# Antibody variants against a bacterial acyl carrier protein

The target, a bacterial acyl carrier protein: MSKKIFKTIELHGSKSGEISLCNLSNPYGIGSSDILSIGVALKKESGIDWKVHIPYENLKDLITALQEIEKNNT

The starting antibody Fv, VH and VL: VH: QVQLQESGPGLVKPSETLSLTCTVSGFSISKSILHWVRQAPGKGLEWLGVIANGKLTQYNTPFTSRLTISVDTSKNQFSLKLSSVTAADTAVYYCARYGVFDPDHWGQGTLVTVSS VL: EIVLTQSPDFQSVTPKEKVTITCRASQSVDDGLHWYQQKPDQSPKLLIKHTITRDSGIPSRFSGSGSGTDFTLTINSLEAEDAATYYCQQLYKSPLTFGQGTKLEIK

The predicted pose of the binder on its target:
Amino acid sequence: MSKKIFKTIELHGSKSGEISLCNLSNPYGIGSSDILSIGVALKKESGIDWKVHIPYENLKDLITALQEIEKNNT
Amino acid sequence: QVQLQESGPGLVKPSETLSLTCTVSGFSISKSILHWVRQAPGKGLEWLGVIANGKLTQYNTPFTSRLTISVDTSKNQFSLKLSSVTAADTAVYYCARYGVFDPDHWGQGTLVTVSS
Amino acid sequence: EIVLTQSPDFQSVTPKEKVTITCRASQSVDDGLHWYQQKPDQSPKLLIKHTITRDSGIPSRFSGSGSGTDFTLTINSLEAEDAATYYCQQLYKSPLTFGQGTKLEIK
């Protein structure tokens, strides 16, 4: 398994928090599909406080939903 | 329902081949990451190897010359063969499917004794 | 191969107390570390995957933390049913090694 960071985003309202978007290769060993890992750290130096793993097959639908949420709430 | 069940002889003679079968239901072997793990009496867990997606294998280093993991998709089975066994191979043998976005599933385990 | 060393090997603990078990890897495994529970005469049961993520149906009193080489399993209010042996496993690099185990008993 290996982890590659695509992007980090400053966590709004925090002193040193961040949102991370990462690829995990072989998350369950040889032959397992890559997954997207979205993590949140309240303090970057303290490590990730929680994360979710998203199949890339869901990514298009997730992007569409997030765009709608932004439109309706900002 | 995802299920895995080990079967095979409980007693194997030294120098012979230990042969176990894991019969599965509720999932496709060709889309799964399937492991063999063993545990000697009173000892910890030892990873033996994996077969991924019905064809890609990796074996733990001490076993590369005597371990084979194979599949028979028509029977919903994957198998372990361990050649040239000794008393050190006496253990409970588990088959397992690691979950990706679903729970992990393990067989109940089967004790194999290598009699000397 | 990557060696995982757990600490302690054995711990006798009081119900409702907080318990921590550590796992140290001989080299970085990123966050590719799982935690298993095994009760006597039973198969191992996955508790935590990828360092912090509880498997489905695992009680919230179980949590994982760490990264790289130093990892911790925490049981936040121990229950009698948590008496078991706990194993870490790394999935970073073949062979997918286990730690030696930590046995918890209830006083």
């Amino acid at each position: 398994m290996s982890k590659k960071i695509f992007k980090t985003i400053e966590l709004h309202g925090s002193k040193s928090g961040e949102i991370s978007l990462c690829n995990l290769s072989n998350p369950y060993g040889i032959g397992s599909s890559d997954i997207l890992s979205i993590g949140v750290a309240l303090k970057k130096e303290s490590g990730i406080d929680w994360k979710v793993h998203i199949p890339y097959e869901n990514l298009k639908d997730l992007i569409t939903a997030l765009q709608e949420i932004e439109k309706n709430n900002t | 329902q995802v299920q895995l069940q080990e079967s095979g002889p409980g007693l194997v003679k030294p120098s012979e081949t230990l042969s176990l079968t894991c019969t599965v239901s509720g999932f496709s072997i060709s889309k799964s990451i399937l492991h063999w793990v063993r545990q000697a009496p009173g000892k910890g867990l030892e990873w033996l190897g994996v077969i991924a997606n019905g064809k890609l294998t990796q074996y733990n280093t001490p076993f590369t010359s005597r371990l084979t993991i194979s599949v028979d998709t028509s029977k919903n089975q994957f198998s372990l063969k361990l050649s040239s066994v000794t008393a050190a191979d006496t253990a409970v043998y588990y088959c397992a499917r690691y979950g990706v976005f679903d729970p992990d599933h393990w067989g109940q385990g089967t004790l194999v004794t290598v009699s000397s | 191969e990557i060696v995982l060393t757990q600490s302690p090997d054995f711990q006798s603990v009081t119900p409702k107390e907080k318990v921590t078990i550590t796992c140290r890897a001989s080299q970085s495994v990123d966050d590719g570390l799982h935690w298993y529970q095994q009760k006597p005469d039973q198969s191992p049961k996955l508790l935590i995957k990828h360092t912090i993520t509880r498997d489905s149906g695992i009680p919230s009193r179980f949590s994982g933390s760490g990264s790289g080489t130093d990892f911790t399993l925490t049981i936040n209010s121990l229950e009698a049913e948590d008496a078991a042996t706990y194993y870490c496993q790394q999935l970073y690099k073949s062979p997918l090694t286990f730690g030696q185990g930590t046995k918890l008993e209830i006083k």

The site combines a target loop, Pro27 to Ser32, with neighboring strands and the N-terminus. VH meets the loop from Tyr28 onward and reaches Ile35, His53 and Pro55. VL also touches Tyr28 and His53, along with Met1, Lys3, Pro27, Trp50 and Lys51.

Antibody residues are marked VH or VL and numbered sequentially along each chain, while unmarked residues are the target's. Each variant is compared with its parent, the best design so far. Every structure, and every gain, loss or lack of change, is computed rather than measured.

1. VL Asp30, in CDR-L1, only grazes Met1, Ser2 and Lys3. What happens when D30G removes its side chain? The variant is less likely to bind, by the model, and has no reliable pose. The aspartate may offer a useful negative charge near Lys3, or glycine may make the loop too flexible.

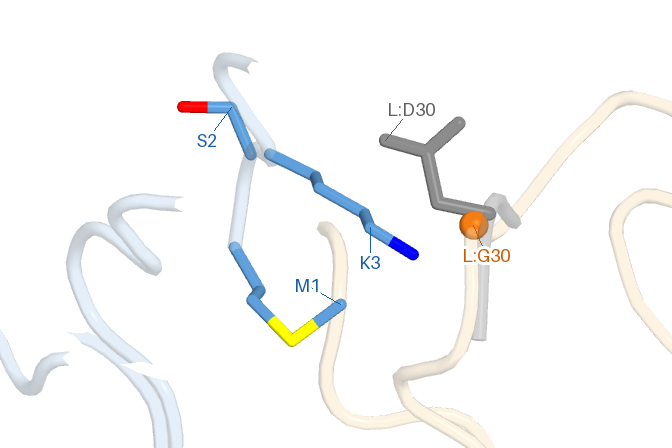
VL D30G overlaid on the parent's pose near Met1, Ser2 and Lys3, with the old side chain gray, the new residue orange and the target blue. Throughout, dashed lines are the polar contacts of just the one model drawn; the discussion ignores those that don't recur across predictions.

2. VL Leu91, in CDR-L3, rests against Tyr28. How does L91D fare? It is predicted to impair binding, and the model cannot place the antibody with confidence. A plausible reason is that a carboxylate gives up favorable contact with water when pressed against an aromatic ring, a cost leucine avoids.

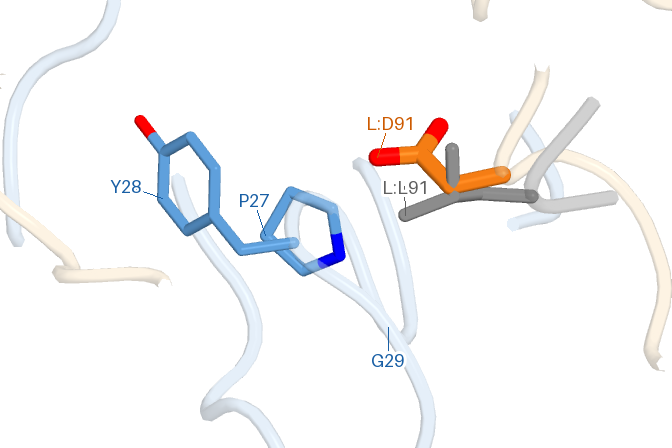
VL L91D beside target Pro27, Tyr28 and Gly29.

3. VH Ile33, in CDR-H1, lies against Gly31 and Ser32. What follows from I33T, which keeps the branched shape but is smaller and more polar? The variant is expected to be a weaker binder. Its pose is uncertain, but isoleucine's larger nonpolar surface may cover this stretch of loop better.

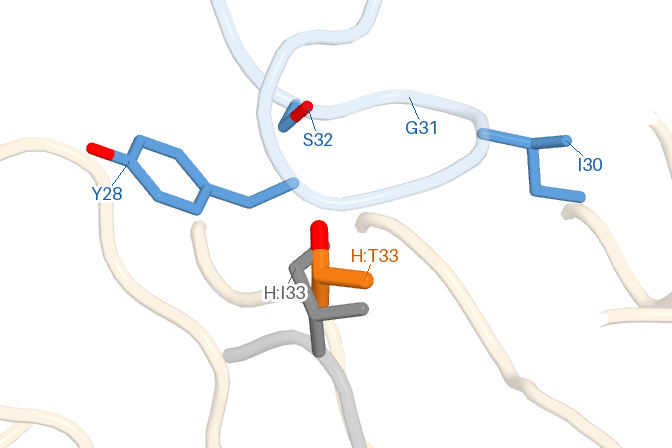
VH I33T with target Tyr28, Ile30, Gly31 and Ser32.

4. VH Val50 lightly brushes Ile30, while VL Tyr92 lies against Met1 and shares a backbone hydrogen bond with it. What do VH V50Y and VL Y92F do together? They are predicted to impair binding, and no dependable pose emerges. The new tyrosine may crowd the region near Ile30, though this variant cannot separate the mutations.

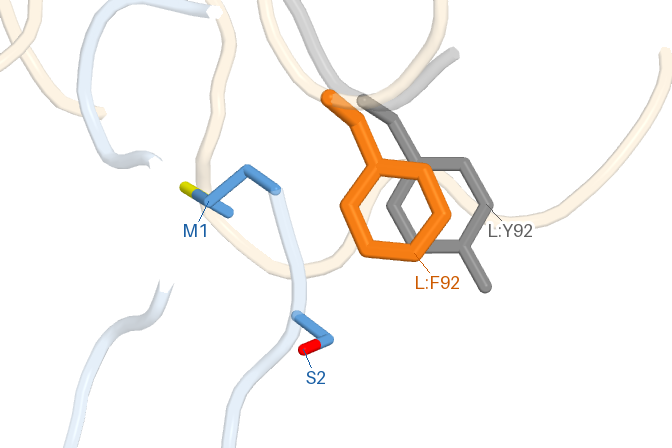
VL Y92F overlaid on the parent's pose, with target Met1 and Ser2.

5. VL Thr53, in CDR-L2, makes only glancing contact with Lys51. What is the effect of T53I? It is predicted to improve binding, and the variant becomes the parent. The isoleucine settles against Lys51 and His53. Lysine has a long hydrocarbon stem beneath its charge, so a larger nonpolar neighbor probably fits both that stem and the histidine ring.

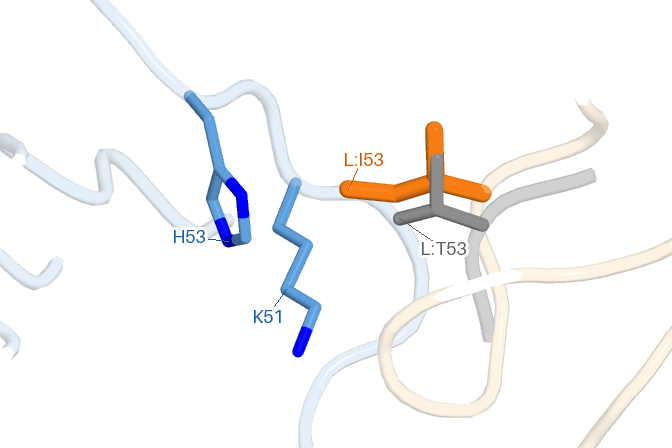
VL T53I beside target Lys51 and His53.

6. VL His50 touches Met1, Pro27, Tyr28 and His53, hydrogen bonds to the Pro27 backbone, and bonds to Lys51 through its own backbone. VL Leu96 has no lasting target contact. How does H50F with L96F compare? The variant is more likely to bind, by the model, and both mutations are carried forward. VL Phe50 gives up the bond to Pro27, keeps the other contacts and adds Leu24, while VL Phe96 reaches Gly29. Tyr28 gains contact with VH Tyr98 and a hydrogen bond to the VH Gly99 backbone, but parts from VL His34, and VH Ala52 leaves Ile30. Fuller nonpolar packing may outweigh these losses, although neither mutation can take the credit alone.

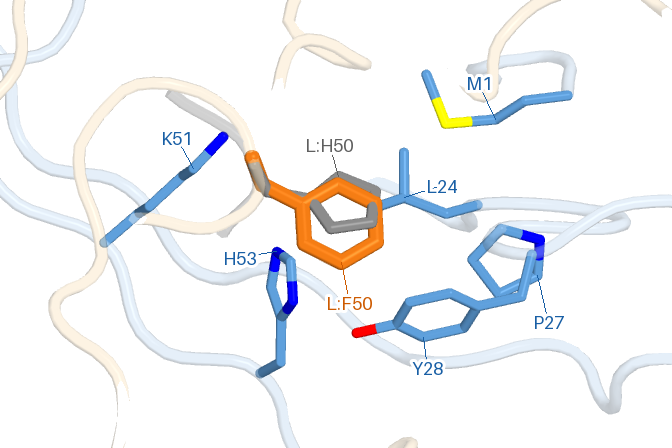
VL H50F among target Met1, Leu24, Pro27, Tyr28, Lys51 and His53.

7. VL Asp31 forms salt bridges with Lys3 and Lys51. What if D31Y puts an aromatic ring there? The result is expected to be a much weaker binder, with no trustworthy pose. Tyrosine is neutral, so the likely cause is the loss of a negative charge between the lysines, perhaps compounded by its bulk.

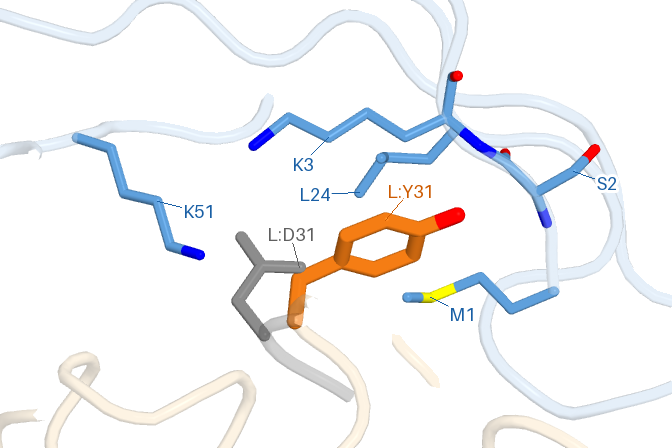
VL D31Y overlaid on the parent's pose, near target Met1, Lys3, Leu24 and Lys51.

8. VL Phe50 contacts Met1, Leu24, Pro27, Tyr28 and His53, and its backbone bonds to Lys51. How does the nonpolar replacement F50I fare? It is predicted to impair binding severely. The isoleucine retains only His53. Elsewhere, VH Gly99 and VH Val100 lose their contacts with Tyr28 and VH Phe101 leaves Ile54, although VH gains packing at Ile30 and Gly31. A short branched side chain apparently cannot span the surface that the ring covers.

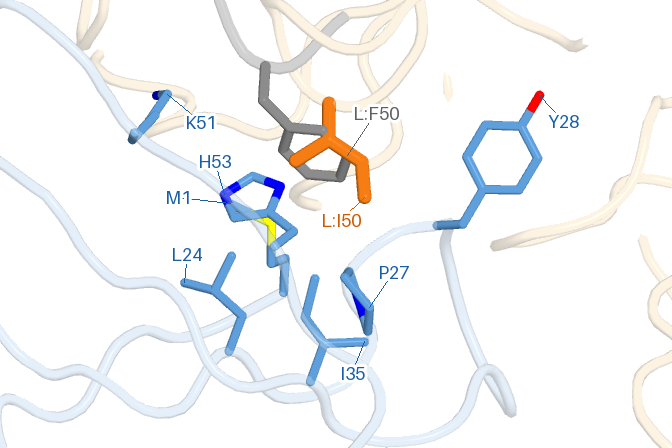
VL F50I with target Met1, Leu24, Pro27, Tyr28, Ile35, Lys51 and His53.

9. VH Leu56 skims Ile30 and Gly31, and VL Phe50 again starts among Leu24, Tyr28 and their neighbors. What happens when VH L56V accompanies VL F50I? By the model, the variant is far less likely to bind. VH Val56 just grazes Ile30. VL Ile50 reaches Pro27, Tyr28 and His53, but lacks Met1, Leu24 and the bond to Lys51. Since F50I alone also fares poorly, the missing ring is probably explanation enough.

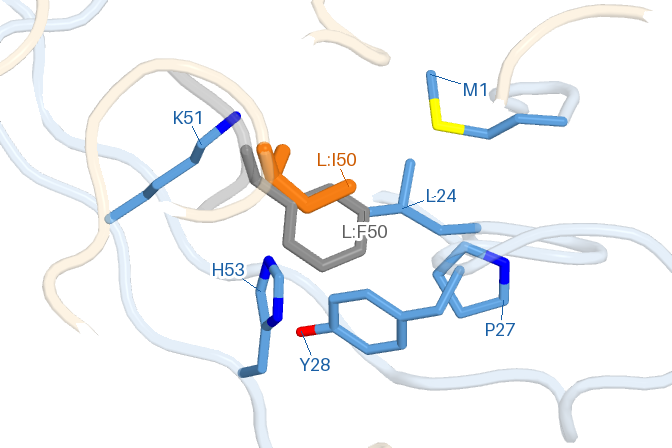
VL F50I in the double mutant, with target Met1, Leu24, Pro27, Tyr28, Lys51 and His53.

10. VL Asp31 pairs with Lys3 and Lys51. What does D31G, which adds no bulk, do? It makes the antibody far less likely to bind, by the model. The salt bridges vanish, and the glycine merely brushes Met1. With both a large and a tiny neutral residue disfavored, the lost charge is the simplest shared explanation.

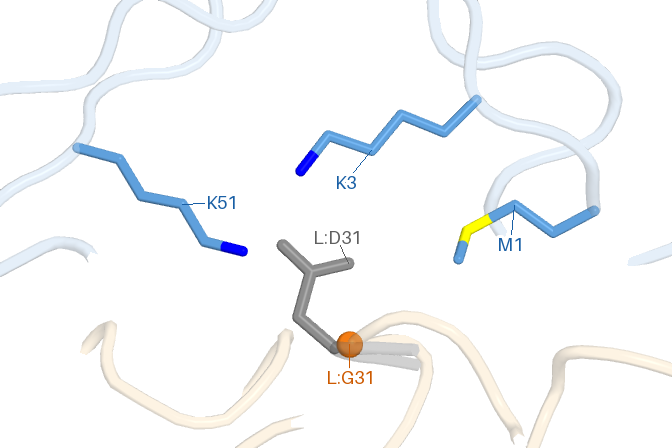
VL D31G near target Met1, Lys3 and Lys51.

11. In the current parent, VH Ile33 rests on Ser32. How does trimming it with I33A turn out? A much weaker binder is expected. The alanine loses Ser32 and only skims Ile30. Together with I33T, this suggests a need for nonpolar bulk, although so modest a contact does not fully explain so large an effect.

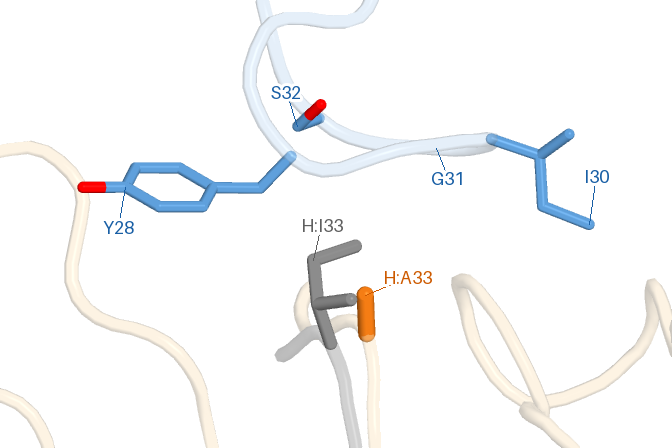
VH I33A with target Tyr28, Ile30, Gly31 and Ser32.

12. VH Tyr98, in CDR-H3, lies against target Tyr28. What comes of Y98K, which exchanges the ring for a flexible, charged chain? The variant is expected to be a stronger binder and becomes the parent. The lysine still touches Tyr28, presumably through its hydrocarbon stem. No new salt bridge appears, and the contacts do not explain the gain.

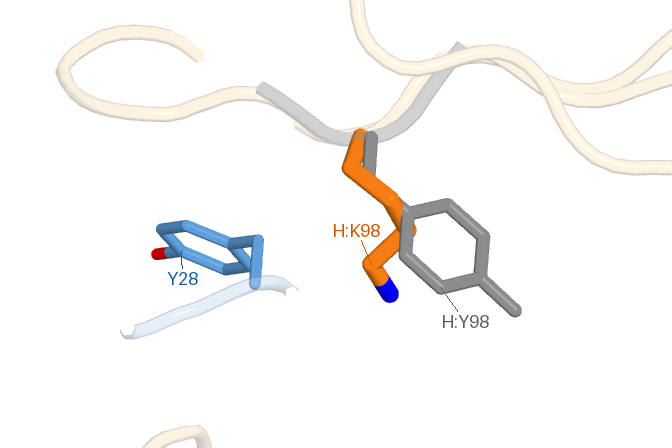
VH Y98K beside target Tyr28.

13. VL Phe50 still touches Met1, Leu24, Pro27, Tyr28 and His53. How does F50L fare, given that leucine branches farther from the backbone than isoleucine? It is predicted to impair binding greatly. The leucine keeps most contacts, including the backbone bond to Lys51, but misses Leu24. VH again gains packing at Ile30 and Gly31 while VH Gly99 loses its bond to Tyr28. The ring may be needed both to reach Leu24 and to position Tyr28.

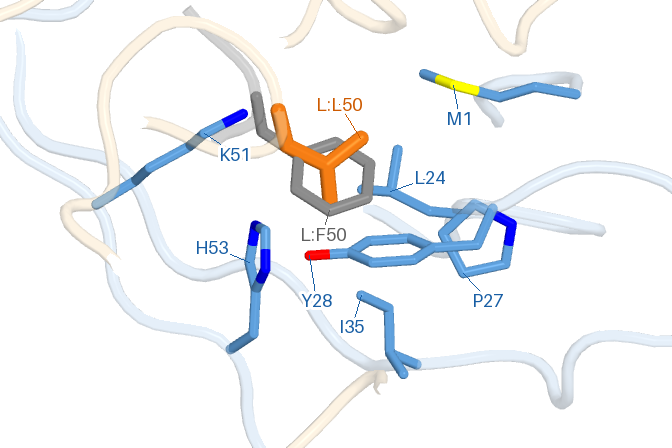
VL F50L among target Met1, Leu24, Pro27, Tyr28, Ile35, Lys51 and His53.

14. VL Tyr92 meets Met1 through packing and a hydrogen bond between their backbones. What does Y92F do alone? Predicted binding is essentially unchanged, and the parent keeps its tyrosine. Phenylalanine preserves both interactions, so the hydroxyl seems dispensable. This points to VH V50Y as the trouble in variant 4, although the parent there is different.

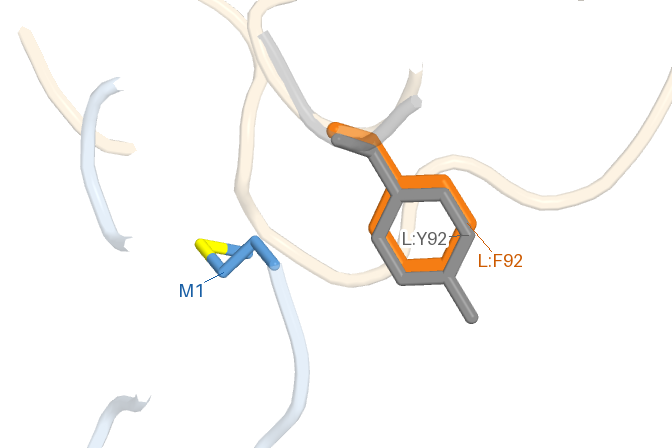
VL Y92F beside target Met1.

15. VL Phe50 and VL Leu91 both touch Tyr28, and the former also meets Met1, Leu24, Pro27 and His53. What results from F50W with L91P? The variant is far less likely to bind, by the model, and its placement is unresolved. Tryptophan may be too large, proline may distort CDR-L3, or both may contribute.

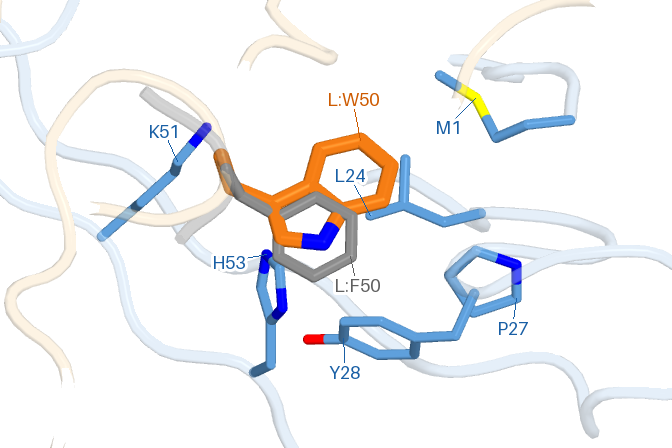
VL F50W with target Met1, Leu24, Pro27, Tyr28, Lys51 and His53.

16. VL Phe50 spans the patch around Leu24 and Tyr28, and bonds to Lys51 through its backbone. What if F50T supplies a small side chain with a hydroxyl? The variant is expected to be a far weaker binder. The threonine keeps Tyr28, His53 and the backbone bond, and adds a hydrogen bond to Lys51. However, it loses Met1, Leu24 and Pro27, and VH Gly99 again lets go of Tyr28. The added polar contact seems unable to repay the lost packing.

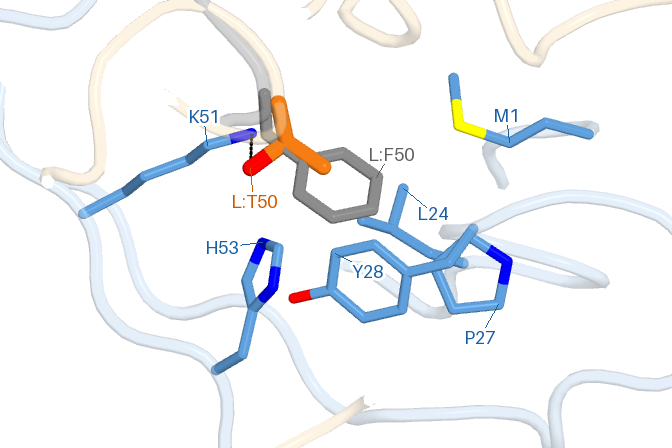
VL F50T among target Met1, Leu24, Pro27, Tyr28, Lys51 and His53.

17. VL Ile52 sits against Ile48, Trp50 and Lys51. What is the effect of I52T? The mutation is predicted to impair binding. The threonine retains only a faint contact with Lys51, probably because it is too small and polar to cover the hydrophobic surface of Ile48 and Trp50.

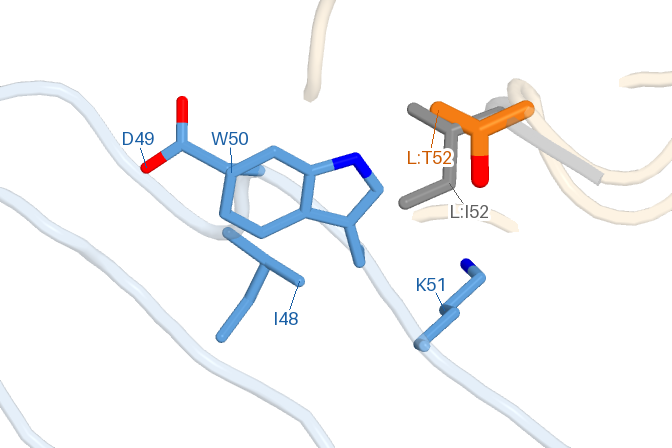
VL I52T beside target Ile48, Asp49, Trp50 and Lys51.

The best design is variant 12, which carries VL T53I, H50F and L96F together with VH Y98K. It has a confidently modelled interface and is expected to be a much stronger binder than the starting antibody.

Its sequence: VH: QVQLQESGPGLVKPSETLSLTCTVSGFSISKSILHWVRQAPGKGLEWLGVIANGKLTQYNTPFTSRLTISVDTSKNQFSLKLSSVTAADTAVYYCARKGVFDPDHWGQGTLVTVSS VL: EIVLTQSPDFQSVTPKEKVTITCRASQSVDDGLHWYQQKPDQSPKLLIKFTIIRDSGIPSRFSGSGSGTDFTLTINSLEAEDAATYYCQQLYKSPFTFGQGTKLEIK

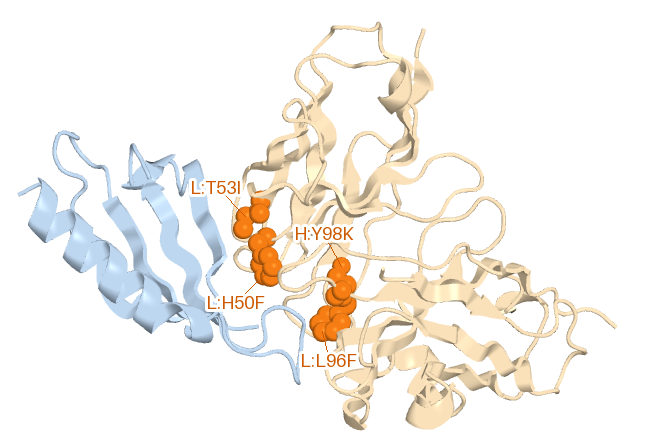
The whole final complex, with the target pale blue, the antibody pale orange and the side chains that differ from the start as orange spheres.

For this target, the predictions favor broad nonpolar packing beside a well-placed negative charge. Phenylalanine is preferred at VL 50, where it reaches Leu24 as well as Met1, Pro27, Tyr28 and His53. Aspartate at VL 31 pairs with Lys3 and Lys51, with VL Asp30 alongside. Isoleucines at VL 52 and VL 53 cover the stretch from Ile48 to His53, while VL Leu91 and VH Ile33 supply nonpolar bulk against the target loop.

The predictions also favor lysine over tyrosine at VH 98, for unclear reasons, and accept either tyrosine or phenylalanine at VL 92. VL Phe96 is supported only in combination with VL Phe50. VH Asn53, Gln58, Gly99, Val100 and Phe101 complete the modelled interface, but no variant tests them.

The changes to avoid, by the model, are removing the charge at VL 30 or VL 31, replacing the VL 50 ring with an aliphatic or small polar side chain, shrinking VH 33 or VL 52, and putting an acid at VL 91. Tyrosine at VH 50, tryptophan at VL 50 and proline at VL 91 are suspect, though each appears only in a double mutant.